Our target is a helix-turn-helix transcriptional regulator from Levilactobacillus.

Target sequence: MKLKSIDDYADDLRQEDPNFDAKLADAEMNLKIAMGVKNLRAELGLTQKQFAELVGKSTSTIARIETGFDKASSQTLIDIAIKTHRTLNVQFDKIDVSMN

Starting nanobody, numbered sequentially: QVQLVESGGGLVQAGGSLRLSCAASGFTGIPQVMGWYRQAPGKQRELVAAIIGFDITIYADFVEGRFTISRGNAKNTVYLQMNSLSVEDTAVYYCATGTISSRRIRFDYWGQGTQVTVSS

Predicted complex (target, then binder):
């Protein structure tokens, strides 16, 4: 008898909630942004407070973004890019779709 | 150096309740997905519950509303509130952390487990 995997349960939820994949994608994106911001700050050798001052945001805003649970607005990401002399790049890649 | 430490297991009478806790350490960030699995002697390890972020929850069918997964104020902590326990819930319960990639969920790190024993 085969046990259901977490992805099997997730597939059930997808059929019941049309927003489920949007919720997963949002969570994945928030993590990627958090790691990007944290890596940039580490590259610059700054504390969260110093980085926040550099980019014109509160320390709590930077801390929340770096948790991966809070959404950073497009304007916040643009401000970070401008103040750190970086470009902001966005790519839409095909997902790796397994045989269904 | 990722470590997951479970606690809260023990012996409880049928119909009783237990609350399991798991603390994750050694991450550079906060684990995005946390969950609980269980394994009874001679059986396969099976999903009990998972939580993505703070509010996206997945429960195995056998849970039937008896268990609740949640995250603590320390975002590296996950809880499993287990109510209305029966002998069939006797197992080693494992904490796990994971990630989302290509809209699929993967658990990468596992705890050592905590024993839950339900007596009739």

Every structure and binding outcome here is computed, and nothing has been measured.

## Step 1

We begin with I56->W + I58->D, and predicted binding is much weaker. In the starting design, these CDR2 isoleucines cover a largely oily patch: I56 meets target F20 and K23, and I58 meets target I6, Y9 and L13. The variant cannot be placed reliably. Burying a charged aspartate is a plausible cause, though the tryptophan may contribute.

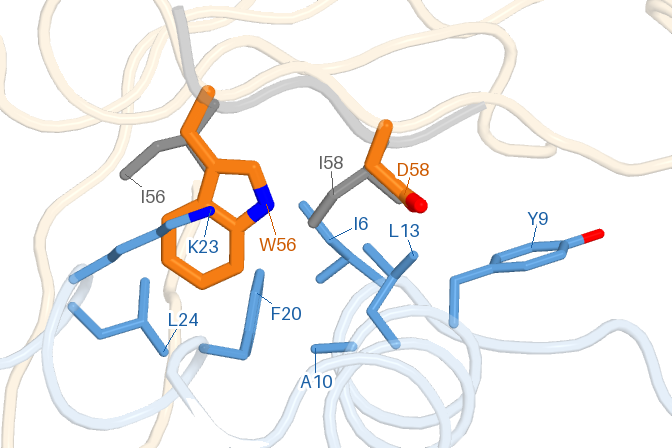
I58->D + I56->W laid onto the earlier pose, with old side chains gray, new ones orange, and target residues including I6, Y9, L13 and F20 blue. Each close-up shows one of several predicted models, with close polar atoms joined by dashes; a bond that most other predictions lack is treated as absent in the text.

## Step 2

Back on the starting design, G29->Q + F54->W + I100->Q + F107->S is predicted to be tolerated. Q29 reaches target M35 and W54 keeps target F69, while Q100 loosens from target L24 and E28, and S107 leaves target I6. Gains and losses may cancel.

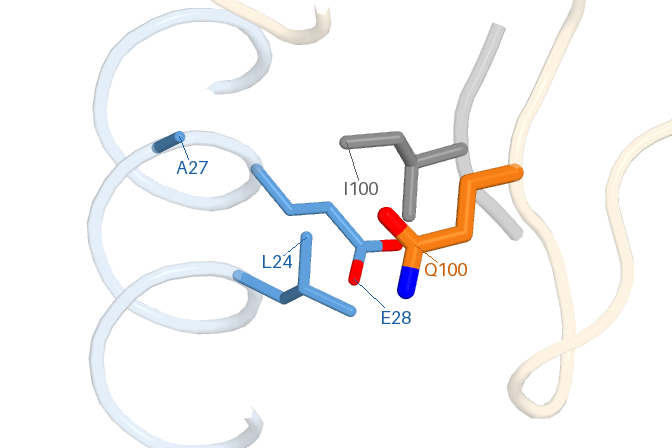
I100->Q beside target L24, A27 and E28.

## Step 3

With Y59->R + R103->N + R104->A + F107->Y, computed binding goes down. Binder R103 gives up a backbone hydrogen bond with target R14 and contact with target D21, and binder R104 loses its salt bridge to target D11. The other two positions keep their contacts, so suspicion falls on removing the arginines.

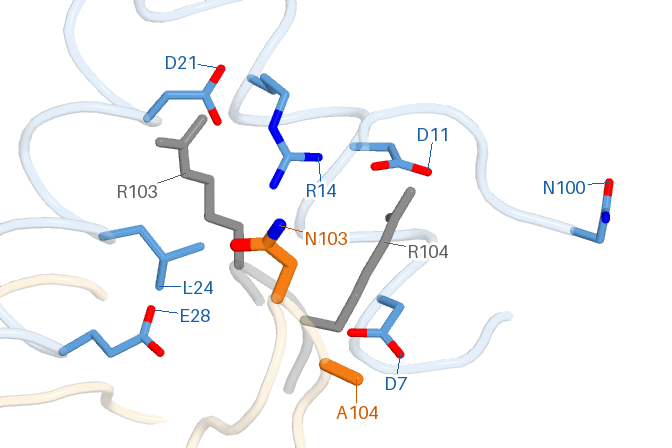
R103->N + R104->A near target D7, D11, R14 and D21.

## Step 4

T28->F + I30->L + S101->R + R103->W leaves predicted binding about level. F28 trades a hydrogen bond for packing against target M35 and K38, and L30 loses target T67. Notice that W103 retains target R14 and D21, suggesting that a large aromatic can stand in for arginine.

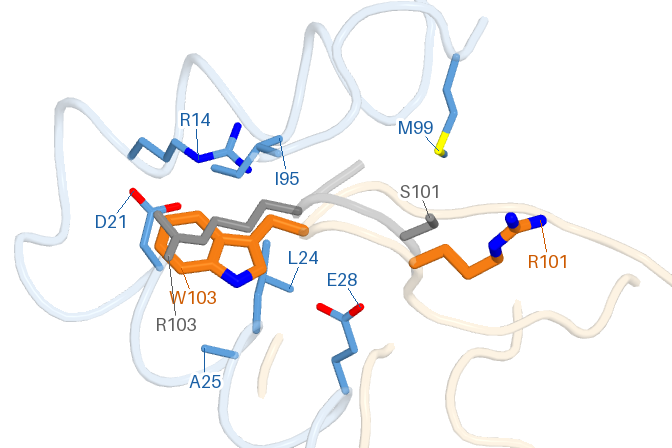
R103->W + S101->R with target R14, D21, A25, E28 and I95.

## Step 5

Next, I52->L + G53->I + I100->T + F107->I is computed to be roughly neutral. In CDR2, I53 fills space beside target A27, G68 and F69. That gain may be offset in CDR3, where T100 only grazes target L24 and E28, and I107 loses target I6.

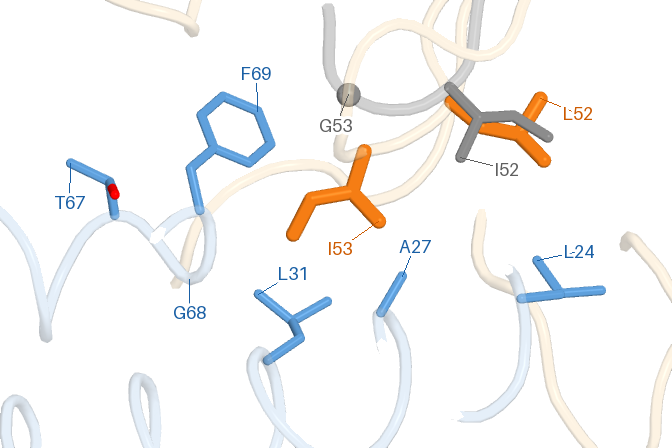
G53->I + I52->L near target L24, A27, G68 and F69.

## Step 6

For I30->V + P31->W + G53->L + R104->N, computed binding hardly moves. L53 settles against target A27 and F69, while the shorter V30 withdraws from target T67 and F69. The salt bridge to target D11 disappears again, so it seems dispensable here.

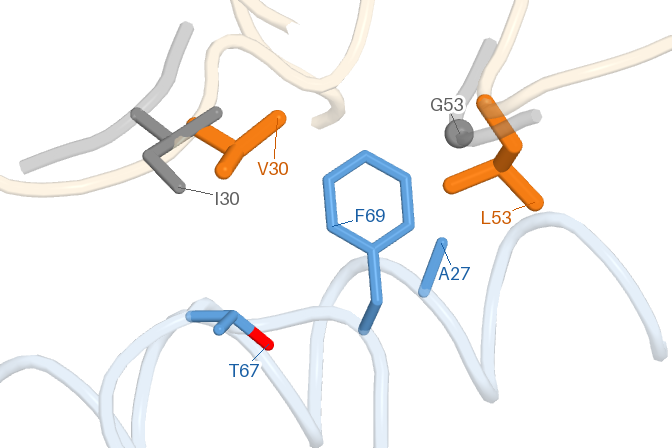
I30->V + G53->L with target A27, T67 and F69.

## Step 7

G29->F + G53->Q is predicted to bind more tightly, and it becomes the incumbent. Both glycines had little contact. Now F29, in CDR1, lies against target L31, A34, M35 and K38, a helical surface whose nonpolar atoms suit a ring. Q53 reaches target A27 and F69. Either substitution, or both, could supply the gain.

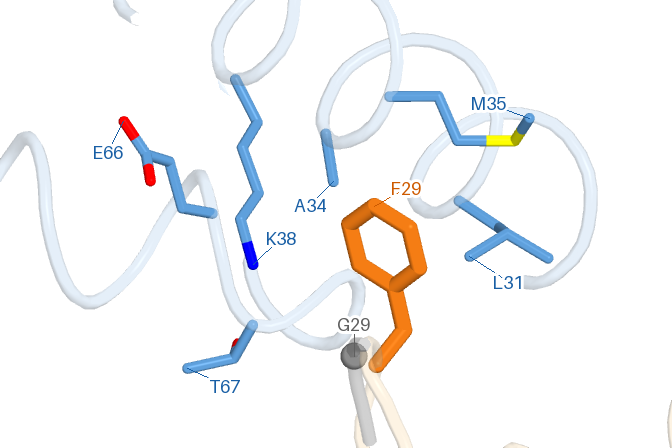
G29->F beside target L31, A34, M35 and K38.

## Step 8

On that incumbent, Q32->I + Q53->F + I100->F + R103->D is predicted to be severely damaging. I32 cannot make glutamine's hydrogen bond to the backbone of target A27, and F53 loses target F69. D103 loses the bond with target R14 and contact with target D21, which may repel it. We cannot single out one cause.

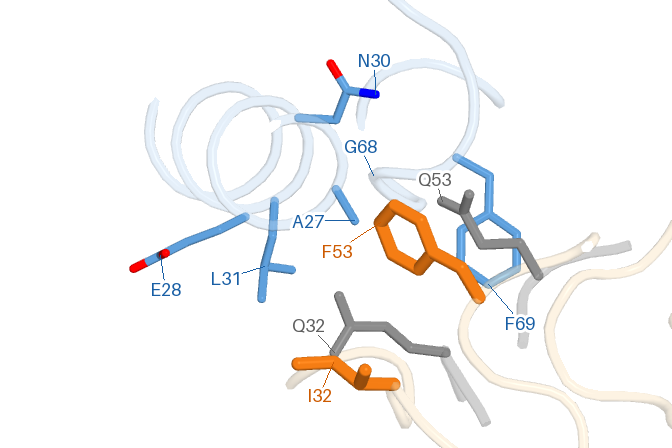
Q53->F + Q32->I near target A27, L31 and F69.

## Step 9

P31->L + I56->W is computed to be unfavorable. Binder position 31 still only brushes target F69. W56 keeps target F20 and K23 and adds target L24, which binder I52 loses. The bulky ring may crowd its neighbor, though the contacts give no clear explanation.

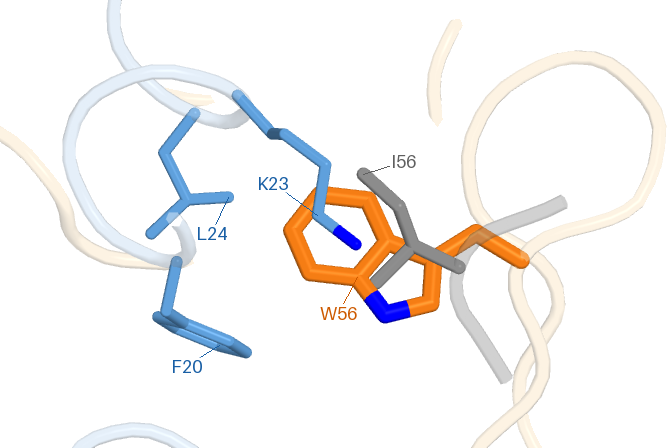
I56->W with target F20, K23 and L24.

## Step 10

After S101->D + S102->D + R103->Y + I105->L, predicted binding is essentially unchanged. Y103 preserves the arginine's contacts, and L105 stays against target I6. Both aspartates sit near the like charge of target E28, a cost perhaps balanced by backbone hydrogen bonds with target E28 and D7.

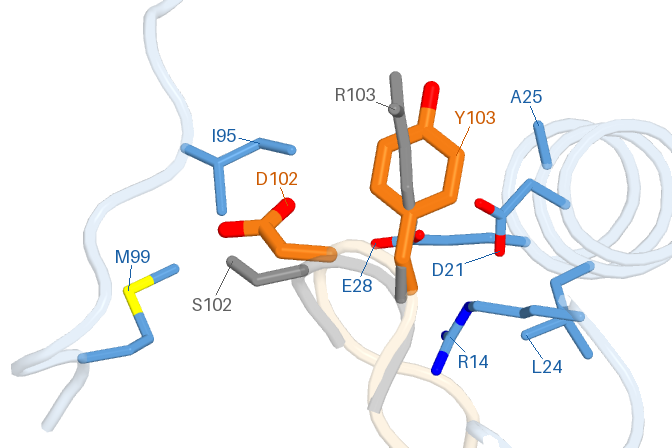
R103->Y + S102->D near target R14, D21, E28 and I95.

## Step 11

Now a lone substitution, F54->S: predicted binding is stronger, and we carry it forward. The phenylalanine rested against target F69, whereas serine scarcely reaches it, and binder I30 also loses target T67. Lost contacts do not explain a gain, but the substitution is isolated, so the credit belongs to it.

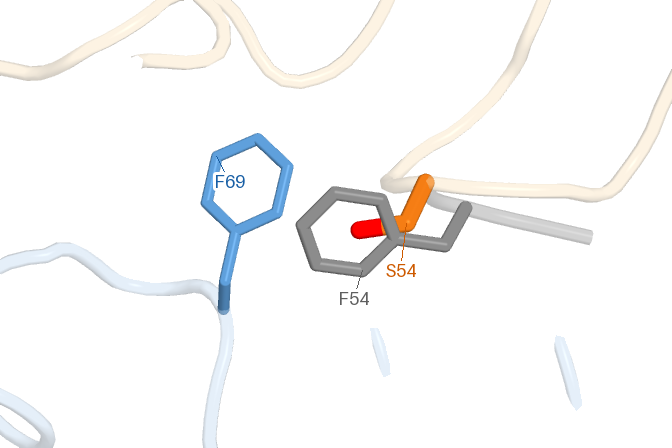
F54->S beside target F69.

## Step 12

F29->L + S54->T + I58->P + S102->R is predicted to bind more weakly than the new incumbent. L29 no longer reaches target K38, and P58 keeps target L13 but abandons target I6 and Y9. T54 regains target F69, while R102 loses target I95 and D96. Reduced hydrophobic coverage is one likely contributor.

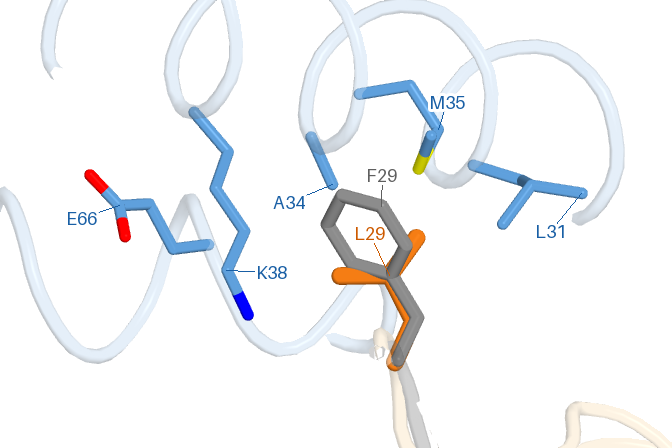
F29->L with target L31, A34, M35 and K38.

## Step 13

With T28->R + I52->L, computed binding goes down. R28 adds a hydrogen bond to target N39 but brings positive charge close to target K38. L52, branched differently from isoleucine, slackens against target L24. Repulsion, poorer fit or both may be responsible.

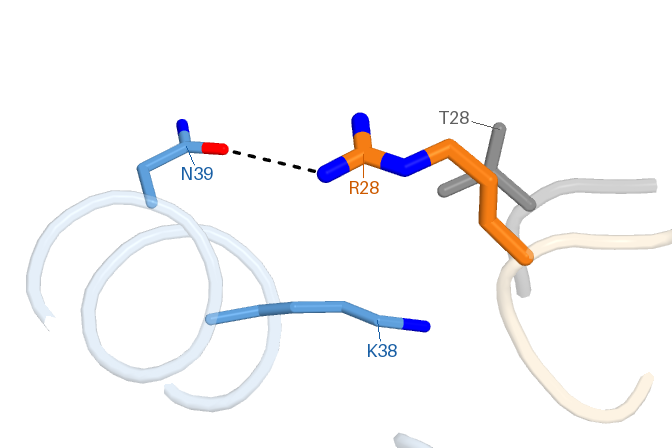
T28->R beside target K38 and N39.

## Step 14

I52->L + S101->P is predicted to be damaging. Leucine again loosens from target L24, a contact that was only marginal before the neutral step 5. Proline may also reshape CDR3: binder S102 loses its hydrogen bond with target E28. Elsewhere, binder Q32 loses its bond to target A27.

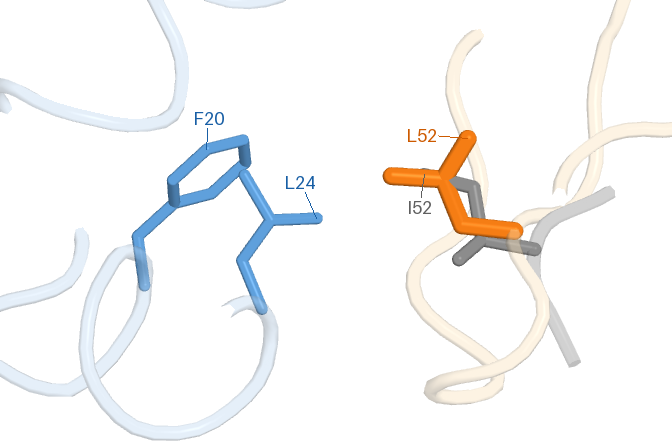
I52->L near target F20 and L24.

## Step 15

For F29->G + Q53->A + I100->L + F107->Y, predicted binding is weaker. Glycine vacates the target helix around M35, and A53 hardly reaches target A27 and F69. L100 shifts from target L24 to E28, and Y107 keeps target I6. Largely undoing step 7 is the probable cost.

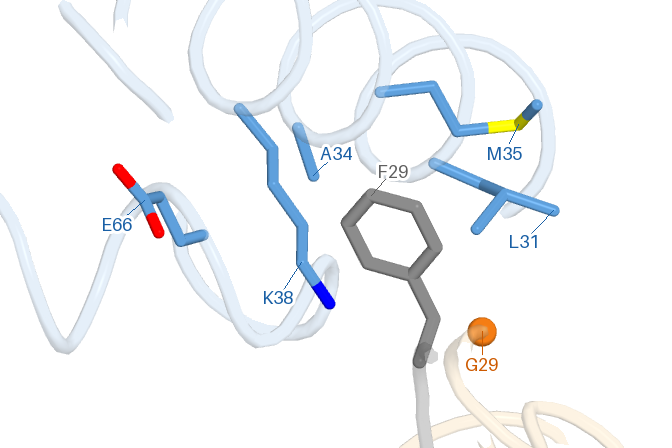
F29->G with target L31, A34, M35 and K38.

## Step 16

F29->G + S54->Y is computed to be unfavorable. Binder Q53 stays this time, but the same target helix loses its covering ring, and Y54 puts an aromatic back against target F69. Both substitutions retreat from earlier gains, so both may matter.

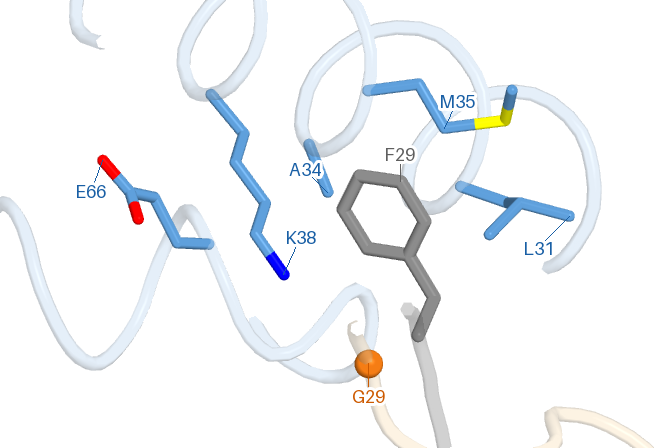
F29->G opposite target L31, A34, M35, K38 and E66.

## Step 17

T57->P + I100->T + S101->P + R106->V is predicted to be advantageous and becomes the incumbent. T100 stays against target L24 and adds hydrogen bonds to the backbone of target L24 and E28, which isoleucine's side chain cannot make. Binder I30 gains a backbone hydrogen bond with target T67.

The prolines and V106 make little or no contact, though prolines may stiffen loops. Context seems to matter, since T100 also appears in a neutral variant and P101 in an unfavorable one.

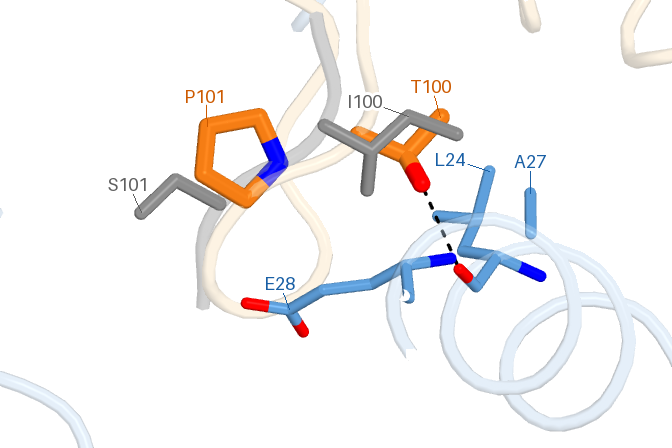
I100->T + S101->P near target L24, A27 and E28.

## What this target wants

The best design comes from step 17 and is predicted to bind far more tightly than the start. It carries G29->F + G53->Q + F54->S + T57->P + I100->T + S101->P + R106->V.

Final sequence: QVQLVESGGGLVQAGGSLRLSCAASGFTFIPQVMGWYRQAPGKQRELVAAIIQSDIPIYADFVEGRFTISRGNAKNTVYLQMNSLSVEDTAVYYCATGTTPSRRIVFDYWGQGTQVTVSS

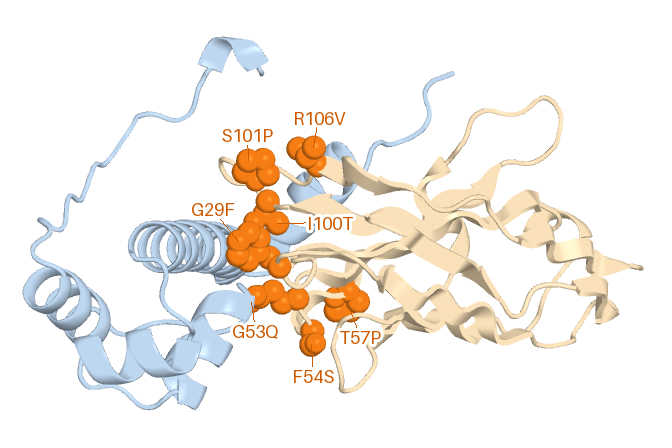
The final complex, with the target pale blue, the binder pale orange, and side chains that differ from the start as orange spheres.

The predictions favor well-fitted hydrophobic coverage of the target's helices. That means phenylalanine at binder position 29 against target L31, A34, M35 and K38, and isoleucines at 52, 56 and 58 across target Y9, L13, F20 and L24. Binder L47, I105 and F107 cover target I6.

Around these, they favor a small serine at 54 and, in the combinations tried, glutamine at 53 and a hydrogen-bonding threonine at 100. Position 103 appears to want a large side chain, arginine or aromatic, that preserves the backbone bond with target R14. Binder D55 and D61 form salt bridges to target K23 and K4, though their importance is untested.

The predictions disfavor variants with aspartate or proline at 58, tryptophan at 56, glycine at 29, short polar residues at 103, or arginine at 28 beside target K38. Those warnings come from combined substitutions, so each remains an inference.